Designing an antibody against a ribonuclease P protein

The target is the ribonuclease P protein component from an Acidobacteriota bacterium: MDDERRFRGQERLHKRRQYLDVYGRGRKIHCRHFVVYVLENGLDHHRLGITVSRKVGKAVVRNKVKRRLREVFRASKPNWNVHFDIVLNVKRSAAEAVFQSLWTDFREALRRLEEEGHAGSCGSGPAATV

The starting antibody Fv, numbered sequentially along each chain, is: VH: EVQLVQSGAEVKKPGSSVKVSCKASGGTFDNVAINWVRQAPGQGLEWMGGIWPDVDLTNYAQKFQGRVTITADESTSTAYMELSSLRSEDTAVYFCARDDDTYWKAFAIWGQGTMVTVSS VL: QSVLTQPPSASGTPGLRVTISCSGSSSNIGRNNVNWYQHLPGTAPKLLIHSNNNRPSGVPDRFSGSKSGTSASLAISGLQSEDEADYYCAAYDNSGAENVFGGGTKLTVL

The predicted pose of the binder on its target:
């Protein structure tokens, strides 16, 4: 297992203020199973938060969805020069979504973010050295 | 179309509290913020705070921190703003407003306003 | 004192152009989108411009917005008597973690 793909404690949004900043200032990207809120953070790594309303299901269901989305993030963290605070606001459909659908949604959100120029690609330098 | 309908005018004494309601019709509270903005007589618009009801996340202007409480009931599509320890300078029209994804979180939909008068 | 500074009043002649300024700082206008609201006393405010220079559906094209550095401007061309209103700029302010409005500009036509 590549150590670079681990989900570390510093890669989590823990504080209410961090969530408020992302919700208040971040861009929305709508997917089938969740809404992605994205805010550039100025750090050397991405951070993930997950919000799941009680409408998604009981605690067992909500915790299962959170666990699966953390796994999607861990496996999909892009190696970009620009880093983001990312909040996944989970829709009801995520409770019954297959893992591949959640993965596809997240990858599409990253692709849209990169195409919009938010990923910090530079014309002369490789992004992989950040 | 989505509309925001607020509760009626209120007259309050200093030191008491007021709770204004804001009911959405024709839509849900999913992935929207409900904000509260007031205007005192002869003054400008002033943001008080807001809530994302589906995740119960609130944000308050520093001026009102400790006196304002914003809540929502998703089952009735109603948001509430409670302001405590009222003073005469809290006399104002209180608006709720909803952000909109189409307009990049600008306040696109507003309630009709609720006049709150604080007098002895 | 408002975090965003607007002139308290402005005036213009029907058919001509008027501009309303909004001055902020690097913690608000310098980093964040500016929105503009039109407010007729006795009614609810109306979103006039979002994201610095975009008109919502139903707003006439004689209204335009711009932003440069830490300042923003609302322009109204072909000024009409119904444009007489209060106008507010607004932005998120990172230093206070809150939305802020300008003090408002009362526009008089004629």
């Amino acid at each position: 297992m590549d150590d670079e793909r681990r989900f570390r404690g510093q890669e989590r949004l823990h504080k209410r203020r961090q969530y408020l900043d992302v919700y208040g200032r971040g861009r929305k990207i709508h997917c089938r199973h969740f809404v992605v809120y994205v805010l550039e953070n100025g750090l050397d790594h991405h951070r993930l938060g997950i919000t799941v309303s009680r409408k998604v299901g009981k605690a067992v269901v909500r915790n299962k969805v959170k666990r699966r989305l953390r796994e999607v993030f861990r496996a999909s963290k892009p190696n970009w020069n620009v880093h983001f605070d990312i909040v996944l606001n989970v829709k009801r459909s995520a409770a019954e979504a297959v893992f591949q659908s959640l993965w596809t949604d997240f990858r599409e959100a990253l692709r849209r973010l990169e195409e919009e120029g938010h990923a910090g690609s530079c014309g002369s330098g490789p992004a992989a050295t950040v | 179309e989505v509309q925001l309908v607020q509760s009626g005018a209120e007259v309050k004494k200093p030191g008491s509290s007021v709770k204004v309601s804001c009911k959405a019709s024709g839509g849900t509270f999913d992935n929207v913020a409900i904000n509260w903005v007031r205007q005192a007589p002869g003054q400008g618009l002033e943001w008080m705070g807001g809530i994302w009801p589906d995740v119960d996340l609130t944000n308050y202007a520093q001026k009102f921190q400790g006196r304002v409480t914003i809540t929502a009931d998703e089952s009735t599509s109603t948001a509430y703003m409670e302001l405590s320890s009222l003073r005469s300078e809290d006399t104002a029209v209180y608006f709720c407003a909803r952000d909109d994804d189409t307009y990049w979180k600008a306040f696109a939909i507003w309630g009709q306003g609720t006049m709150v008068t604080v007098s002895s | 004192q408002s975090v965003l500074t607007q002139p308290p009043s402005a005036s213009g002649t029907p058919g001509l152009r008027v501009t309303i300024s909004c001055s902020g700082s690097s913690s608000n206008i310098g980093r964040n989108n500016v929105n503009w609201y039109q407010h007729l006393p006795g009614t609810a405010p109306k979103l006039l411009i979002h994201s610095n220079n975009n008109r919502p559906s139903g707003v006439p094209d004689r209204f335009s917005g711009s932003k440069s550095g830490t300042s923003a401007s609302l322009a109204i061309s072909g000024l009409q008597s119904e444009d007489e209103a209060d106008y507010y700029c607004a932005a998120y302010d990172n230093s206070g973690a809150e939305n802020v409005f300008g003090g408002g500009t009362k526009l008089t036509v004629l």

The structures and binding effects described here, however plausible, are computed and have not been measured.

Heavy Tyr103, in CDR-H3, has no steady contact with the target. Is heavy Tyr103→Gly a neutral change for binding? No, it is predicted to help, and this mutant becomes the current lead. Gly103 forms a backbone-to-backbone hydrogen bond with target Lys28. Removing the side chain probably lets the loop settle against that strand.

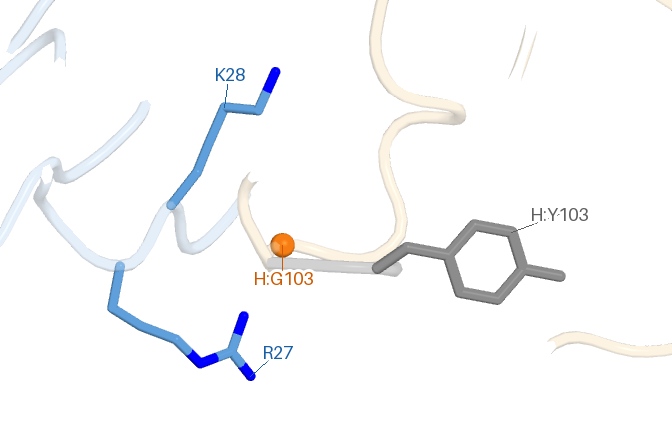
Heavy Tyr103→Gly near target Arg27 and Lys28, with the old binder laid onto the new pose (old side chain gray, new orange, target blue). In every panel, a dashed line is a polar contact in that particular model; the text goes by what most predictions agree on, which may be fewer bonds.

Heavy Asn31, in CDR-H1, touches target Val35 and makes backbone hydrogen bonds to Lys28 and Tyr37, while heavy Asp100, heavy Phe107 and light Asn54 have no steady contacts. What should heavy Asn31→Phe + Asp100→Trp + Phe107→Leu + light Asn54→Lys do to engagement? Probably strengthen it, by the prediction, so all four swaps enter the current lead. Phe31 lies against target His30, Val35, Asn89 and Lys91, and the Trp100 backbone bonds to Lys28. Leu107 stays clear, and Lys54 only grazes target Pro126. The ring's broad contact looks useful, but no swap can take the credit alone.

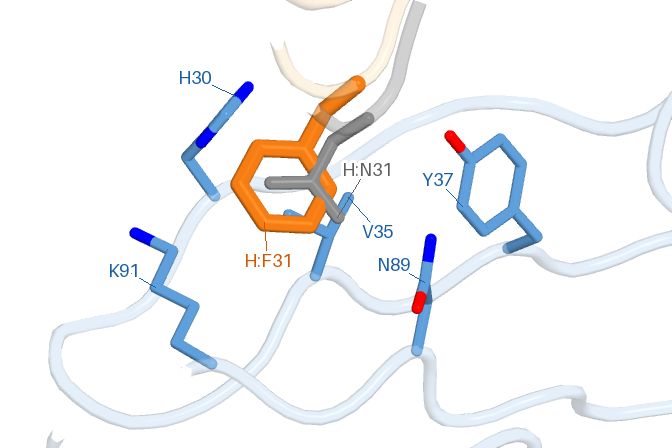
Heavy Asn31→Phe among target His30, Val35, Tyr37, Asn89 and Lys91.

Heavy Val32 brushes target Lys28, heavy Trp100 and Gly103 bond to it through their backbones, and heavy Trp104 rests on target Arg27 and Gly120. Would heavy Val32→Gln + Trp100→Glu + Gly103→Gln + Trp104→Asn outcompete the current lead? No, it is predicted to lose. The pose shifts, and although Asn104 bonds to the target backbone at Tyr23 and Gly26, heavy positions 99, 100, 102 and 103 lose their polar links to Lys28. That loosened grip may be the cause.

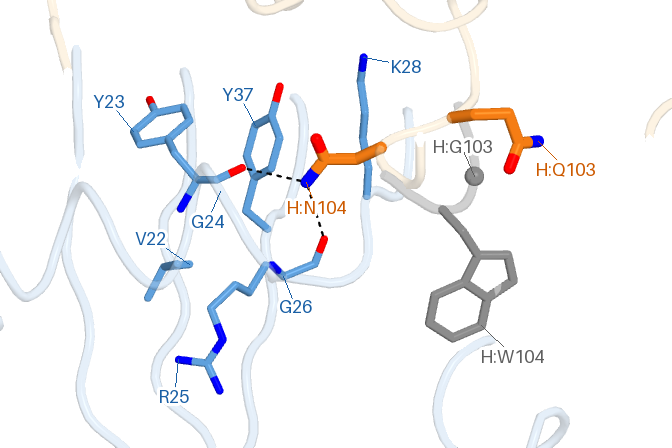
Heavy Trp104→Asn + Gly103→Gln near target Tyr23, Gly26 and Lys28, with the old binder laid onto the new pose.

Light Asp93, in CDR-L3, makes no steady contact. Is light Asp93→Gly neutral for binding? Yes, roughly so in the model, and it is not kept. Gly93 skims target Arg25, and a hydrogen bond to target Asp21 passes from light Tyr92 to light Gly96. The loop seems to trade contacts without profit.

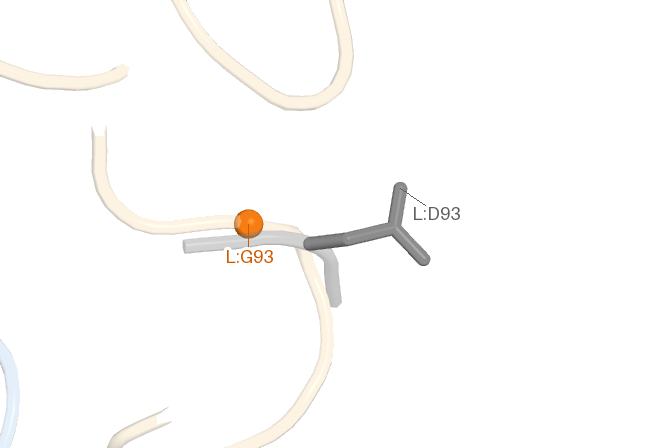
Light Asp93→Gly, with no target residue close enough to draw.

Light Asn99, further along that loop, also stays off the target. How would light Asn99→Leu affect engagement? Little change is predicted, and the current lead stands. Leucine makes no steady contact either, so the added hydrophobic surface presumably has nothing to meet.

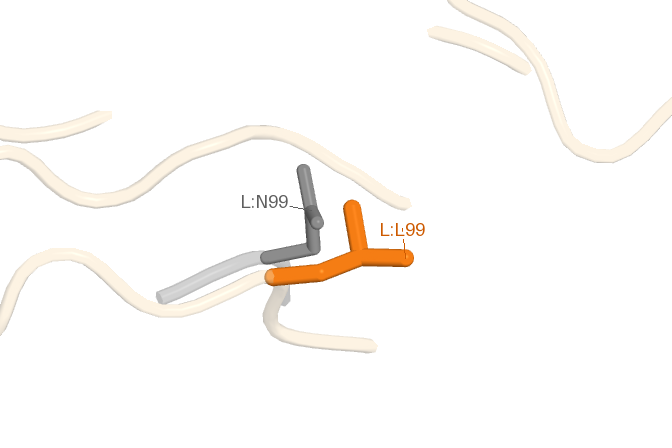
Light Asn99→Leu, with no target residue close enough to draw.

Light Asn33, in CDR-L1, has no regular partner on the target. Would the light Asn33→Thr mutant beat the current lead? Plausibly not; they are modelled as evenly matched, and the swap is dropped. Thr33 just reaches Ala128 in the target's tail, and heavy Lys105 loses its bond to the target Tyr23 backbone. Neither change appears to matter much.

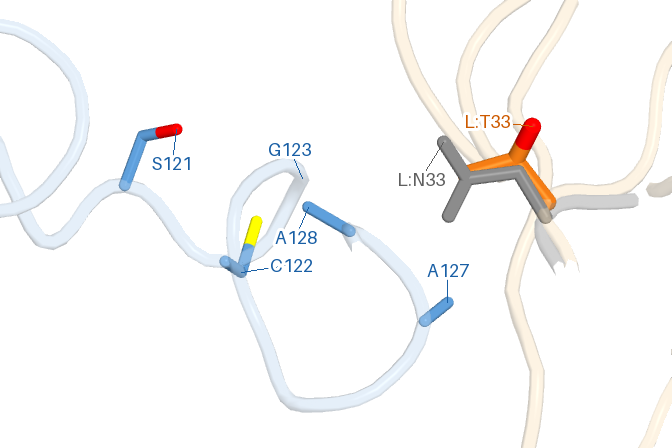
Light Asn33→Thr near the target's tail, including Ala127 and Ala128.

Heavy Asn59, in CDR-H2, leans on Leu20 in a target helix. Does heavy Asn59→Val leave binding unchanged? No, it is predicted to be detrimental and is discarded. Valine hardly reaches Leu20. A hydrophobic residue might seem a natural partner for leucine, but this short, branched one probably has the wrong shape.

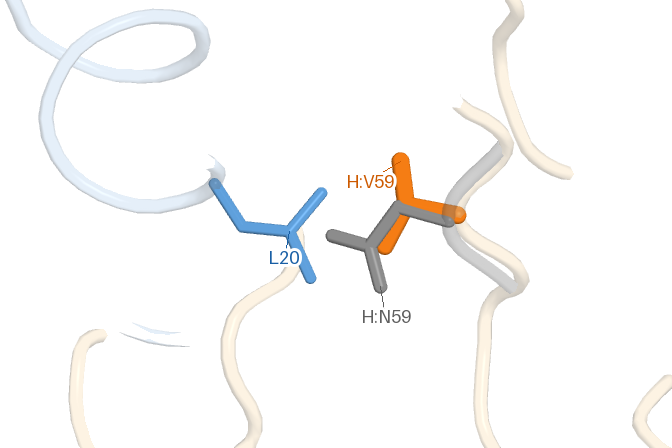
Heavy Asn59→Val beside target Leu20.

Heavy Val32, in CDR-H1, makes only glancing contact with target Lys28. What follows for engagement from heavy Val32→Asp? It is predicted to be far weaker, so valine stays. No reliable pose emerges, leaving no contacts to explain the result. An acid near a lysine sounds attractive, but a charge here may disturb the packing of the antibody's own loops.

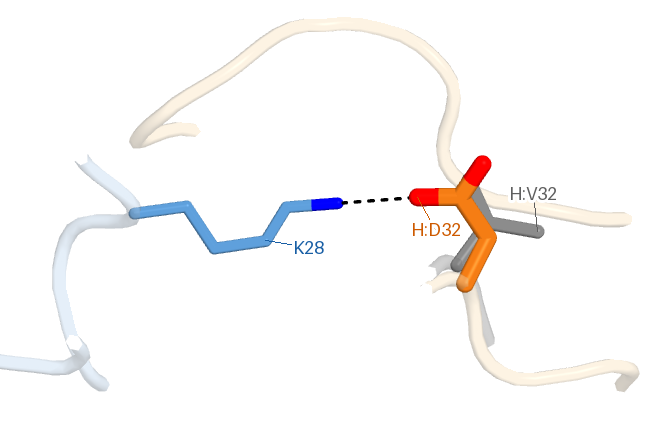
Heavy Val32→Asp with target Lys28.

Heavy Leu57 sits on target Arg16, Leu20 and Tyr23, and the heavy Asp101 backbone bonds to target Lys28 and His30. Heavy Lys105 runs along target Tyr23 to Gly26, close to Lys28, while the light Asn94 backbone bonds to target Arg17. Would heavy Leu57→Ile + Asp101→Ser + Lys105→Gln + light Asn94→Ser outcompete the current lead? The prediction is about a tie, and none is kept. In a shifted pose, Ile57 retains only Tyr23, Ser101 and Ser94 keep the bonds to His30 and Arg17, and Gln105 touches Gly24 and bonds to the Gly26 backbone. Removing a positive charge near Lys28 may offset the lost packing.

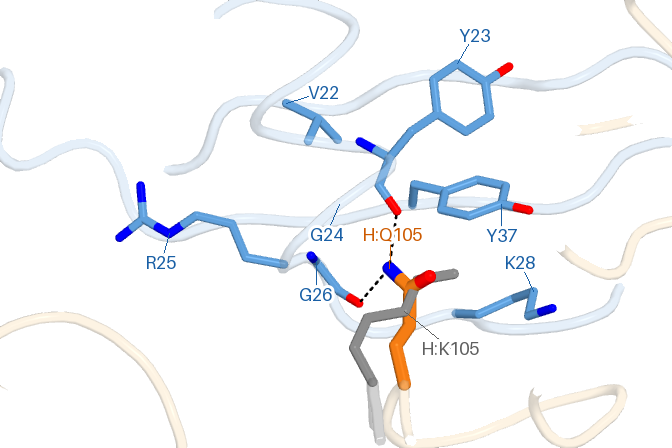
Heavy Lys105→Gln near target Tyr23, Gly24, Gly26 and Lys28.

Heavy Phe31 covers target His30, Val35, Asn89 and Lys91. Is heavy Phe31→Leu a neutral swap? No, predicted binding suffers greatly, and phenylalanine remains. Leucine still meets His30 and Val35 but loses Asn89 and Lys91, and the pose moves. Being hydrophobic is apparently not enough; the patch seems to need the ring's breadth.

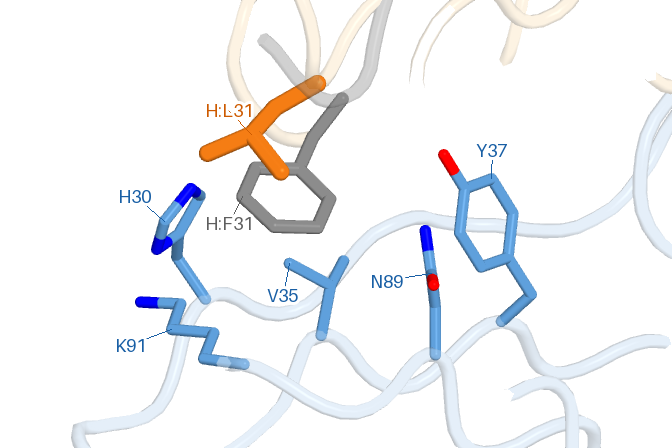
Heavy Phe31→Leu among target His30, Val35, Asn89 and Lys91.

Heavy Gly103 pairs its backbone with that of target Lys28. What would heavy Gly103→Phe mean for engagement? A large loss is predicted, and the mutant is set aside. The ring contacts target Lys28, Ile29, Arg112 and Glu116, but heavy positions 101, 102 and 103 lose their hydrogen bonds to Lys28. The new packing seems a poor exchange for close backbone pairing.

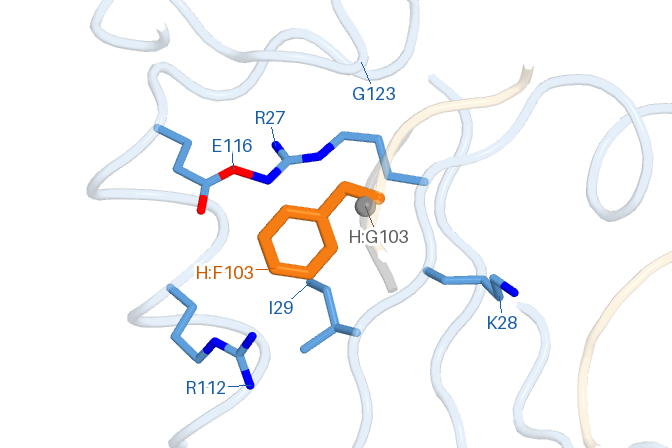
Heavy Gly103→Phe near target Lys28, Ile29, Arg112 and Glu116.

Heavy Lys105, in CDR-H3, bonds to the target Tyr23 backbone and lies along Gly24, Arg25 and Gly26, with its charge near Lys28. Would heavy Lys105→Asn outdo the current lead? Yes, the model suggests so, and this mutant takes over. Asn105 rests on Gly24 and bonds to its backbone, while heavy Trp104 picks up target His118. A short, neutral amide probably avoids repulsion while still hydrogen bonding. Glutamine removed the charge too, but its companion swaps obscured its effect.

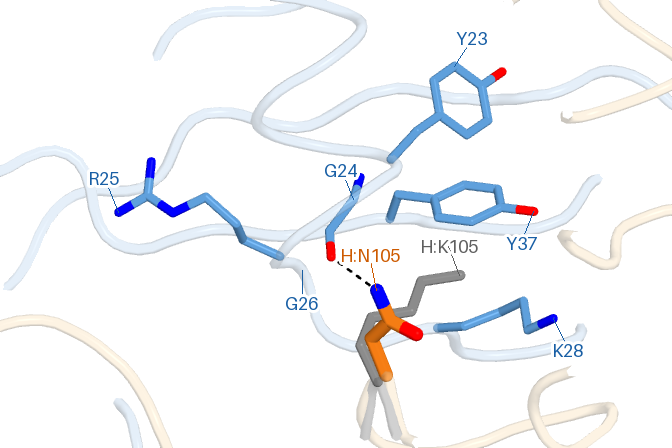
Heavy Lys105→Asn near target Tyr23, Gly24, Arg25 and Lys28.

Heavy Asp101 holds target His30 through a backbone hydrogen bond. Is heavy Asp101→Glu neutral for binding? Yes, about neutral as computed, so aspartate stays. The bond survives, though heavy Trp104 leaves target His118. Serine preserved the bond as well, suggesting that the backbone matters more here than the side chain.

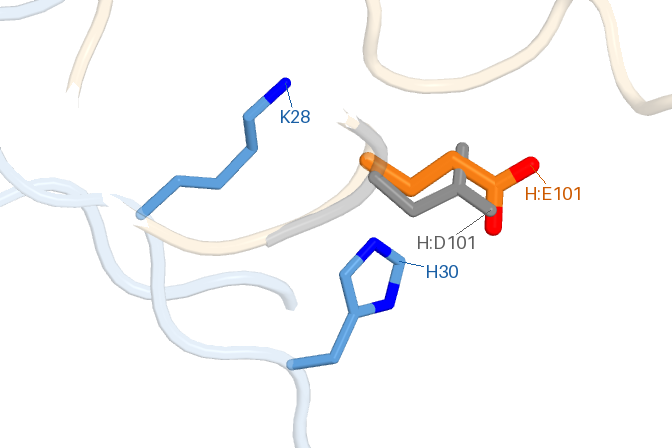
Heavy Asp101→Glu beside target Lys28 and His30.

Light Asp93 still has no steady contact, but the current lead now carries heavy Asn105. What does light Asp93→Gly do to engagement in this setting? It is predicted to strengthen it, and the swap joins the current lead. Gly93 again skims target Arg25. Light Tyr92 gives up its bond to target Asp21 and settles on Gly24, where heavy Asn105 loses its packing. These contacts do not clearly explain the gain, but the same swap can evidently fare differently once another position changes.

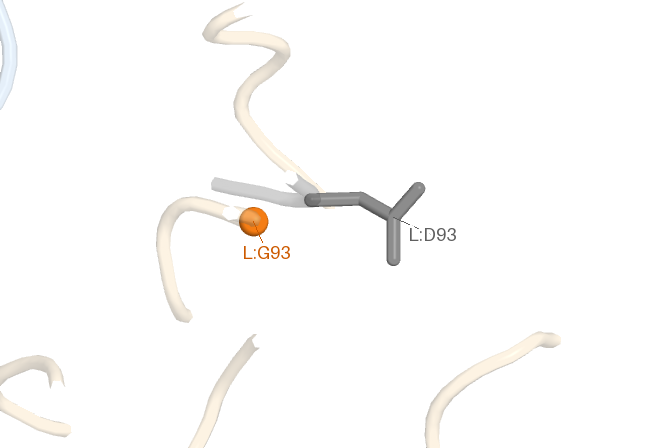
Light Asp93→Gly in the Asn105 background, with no target residue close enough to draw.

Heavy Phe31 spans the patch around target Val35, heavy Asp99 forms a salt bridge with target Lys28, and heavy Trp100 and Gly103 make backbone bonds to that lysine. Would heavy Phe31→Asn + Asp99→Leu + Trp100→Thr + Gly103→Tyr outcompete the current lead? No, it is expected to lose badly. Asn31 bonds to target Lys28 and Asn89 but lacks the ring's packing, and the other new residues make no steady contact. Heavy Asp101 gains a salt bridge to Lys28, apparently too little compensation, though the blame cannot be divided among the swaps.

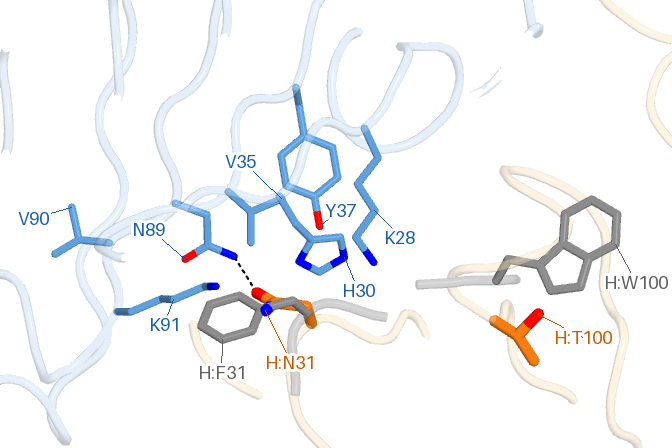
Heavy Phe31→Asn + Trp100→Thr near target Lys28, His30, Val35 and Asn89.

Heavy Gly103 remains hydrogen bonded to the target Lys28 backbone. Is heavy Gly103→Tyr, on its own, a neutral change? No, it is predicted to be very harmful, and glycine stays. The pose shifts, tyrosine lies on target Arg27, and heavy positions 102 and 103 both lose their bonds to Lys28. As with phenylalanine and glutamine, a side chain here seems to obstruct the pairing.

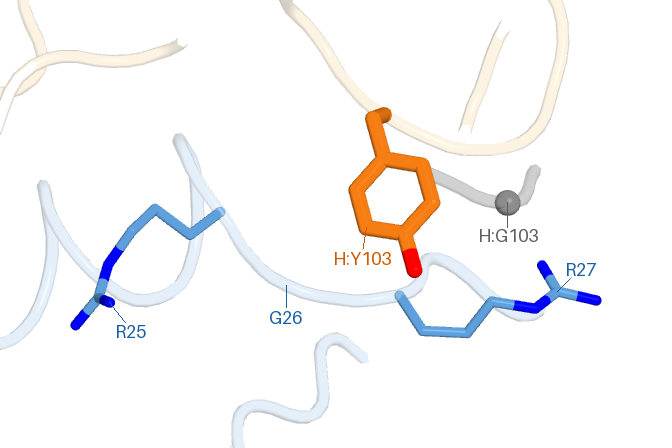
Heavy Gly103→Tyr near target Arg25, Gly26 and Arg27, with the old binder laid onto the new pose.

Heavy Phe31 covers its patch around target Val35, heavy Asp54 bonds to target Asn89, heavy Asn59 leans on target Leu20, and light Ala97 grazes that leucine. How should heavy Phe31→Asp + Asp54→Trp + Asn59→Ile + light Ala97→Val affect engagement? Far weaker engagement is predicted, and the current lead holds. No trustworthy pose is found, so the cause is uncertain, though losing the ring at 31 and branching at 59 both echo earlier setbacks.

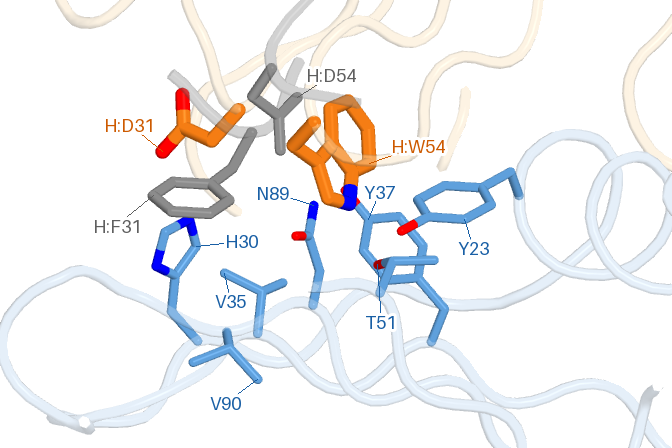
Heavy Phe31→Asp + Asp54→Trp, laid onto the earlier design's pose, near target Tyr23, Val35, Tyr37 and Asn89.

The best design overall carries heavy Asn31→Phe + Asp100→Trp + Tyr103→Gly + Lys105→Asn + Phe107→Leu + light Asn54→Lys + Asp93→Gly. It has a confidently modelled interface and is predicted to bind far better than the start: VH: EVQLVQSGAEVKKPGSSVKVSCKASGGTFDFVAINWVRQAPGQGLEWMGGIWPDVDLTNYAQKFQGRVTITADESTSTAYMELSSLRSEDTAVYFCARDWDTGWNALAIWGQGTMVTVSS VL: QSVLTQPPSASGTPGLRVTISCSGSSSNIGRNNVNWYQHLPGTAPKLLIHSNNKRPSGVPDRFSGSKSGTSASLAISGLQSEDEADYYCAAYGNSGAENVFGGGTKLTVL

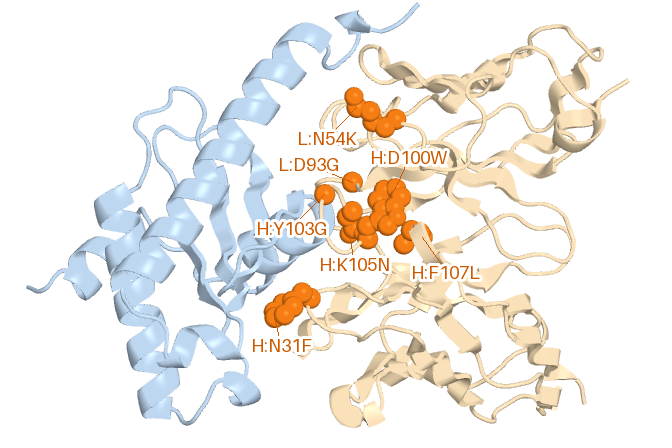
The final complex, with the target pale blue, the binder pale orange and side chains that differ from the start as orange spheres.

The predictions favor a binder that lays CDR-H3 against the target strand around Lys28 and His30. Heavy positions 100 to 103 supply hydrogen bonds, largely through backbone atoms, with glycine strongly preferred at 103 and Asp99 adding a salt bridge to Lys28. They also favor a broad aromatic ring at heavy 31, across target His30, Val35, Asn89 and Lys91, and a small neutral amide at heavy 105, by target Gly24.

Around this core, heavy Trp52, Leu57 and Asn59 cover the target helix bearing Leu20 and Tyr23. Heavy Asp30 and Glu74 pair with target Lys55, heavy Asp54 bonds to target Asn89, heavy Trp104 rests on target Arg27, and light Asn32 and Tyr92 meet target Arg25. Most of these were never tested singly. Glycine at light 93 helps only in the design with heavy Asn105.

The predictions argue against bulk at heavy 103, a smaller side chain at heavy 31, aspartate at heavy 32, valine at heavy 59 and a positive charge at heavy 105. On this target, preserving the close fit to the strand appears to count for more than adding new contacts.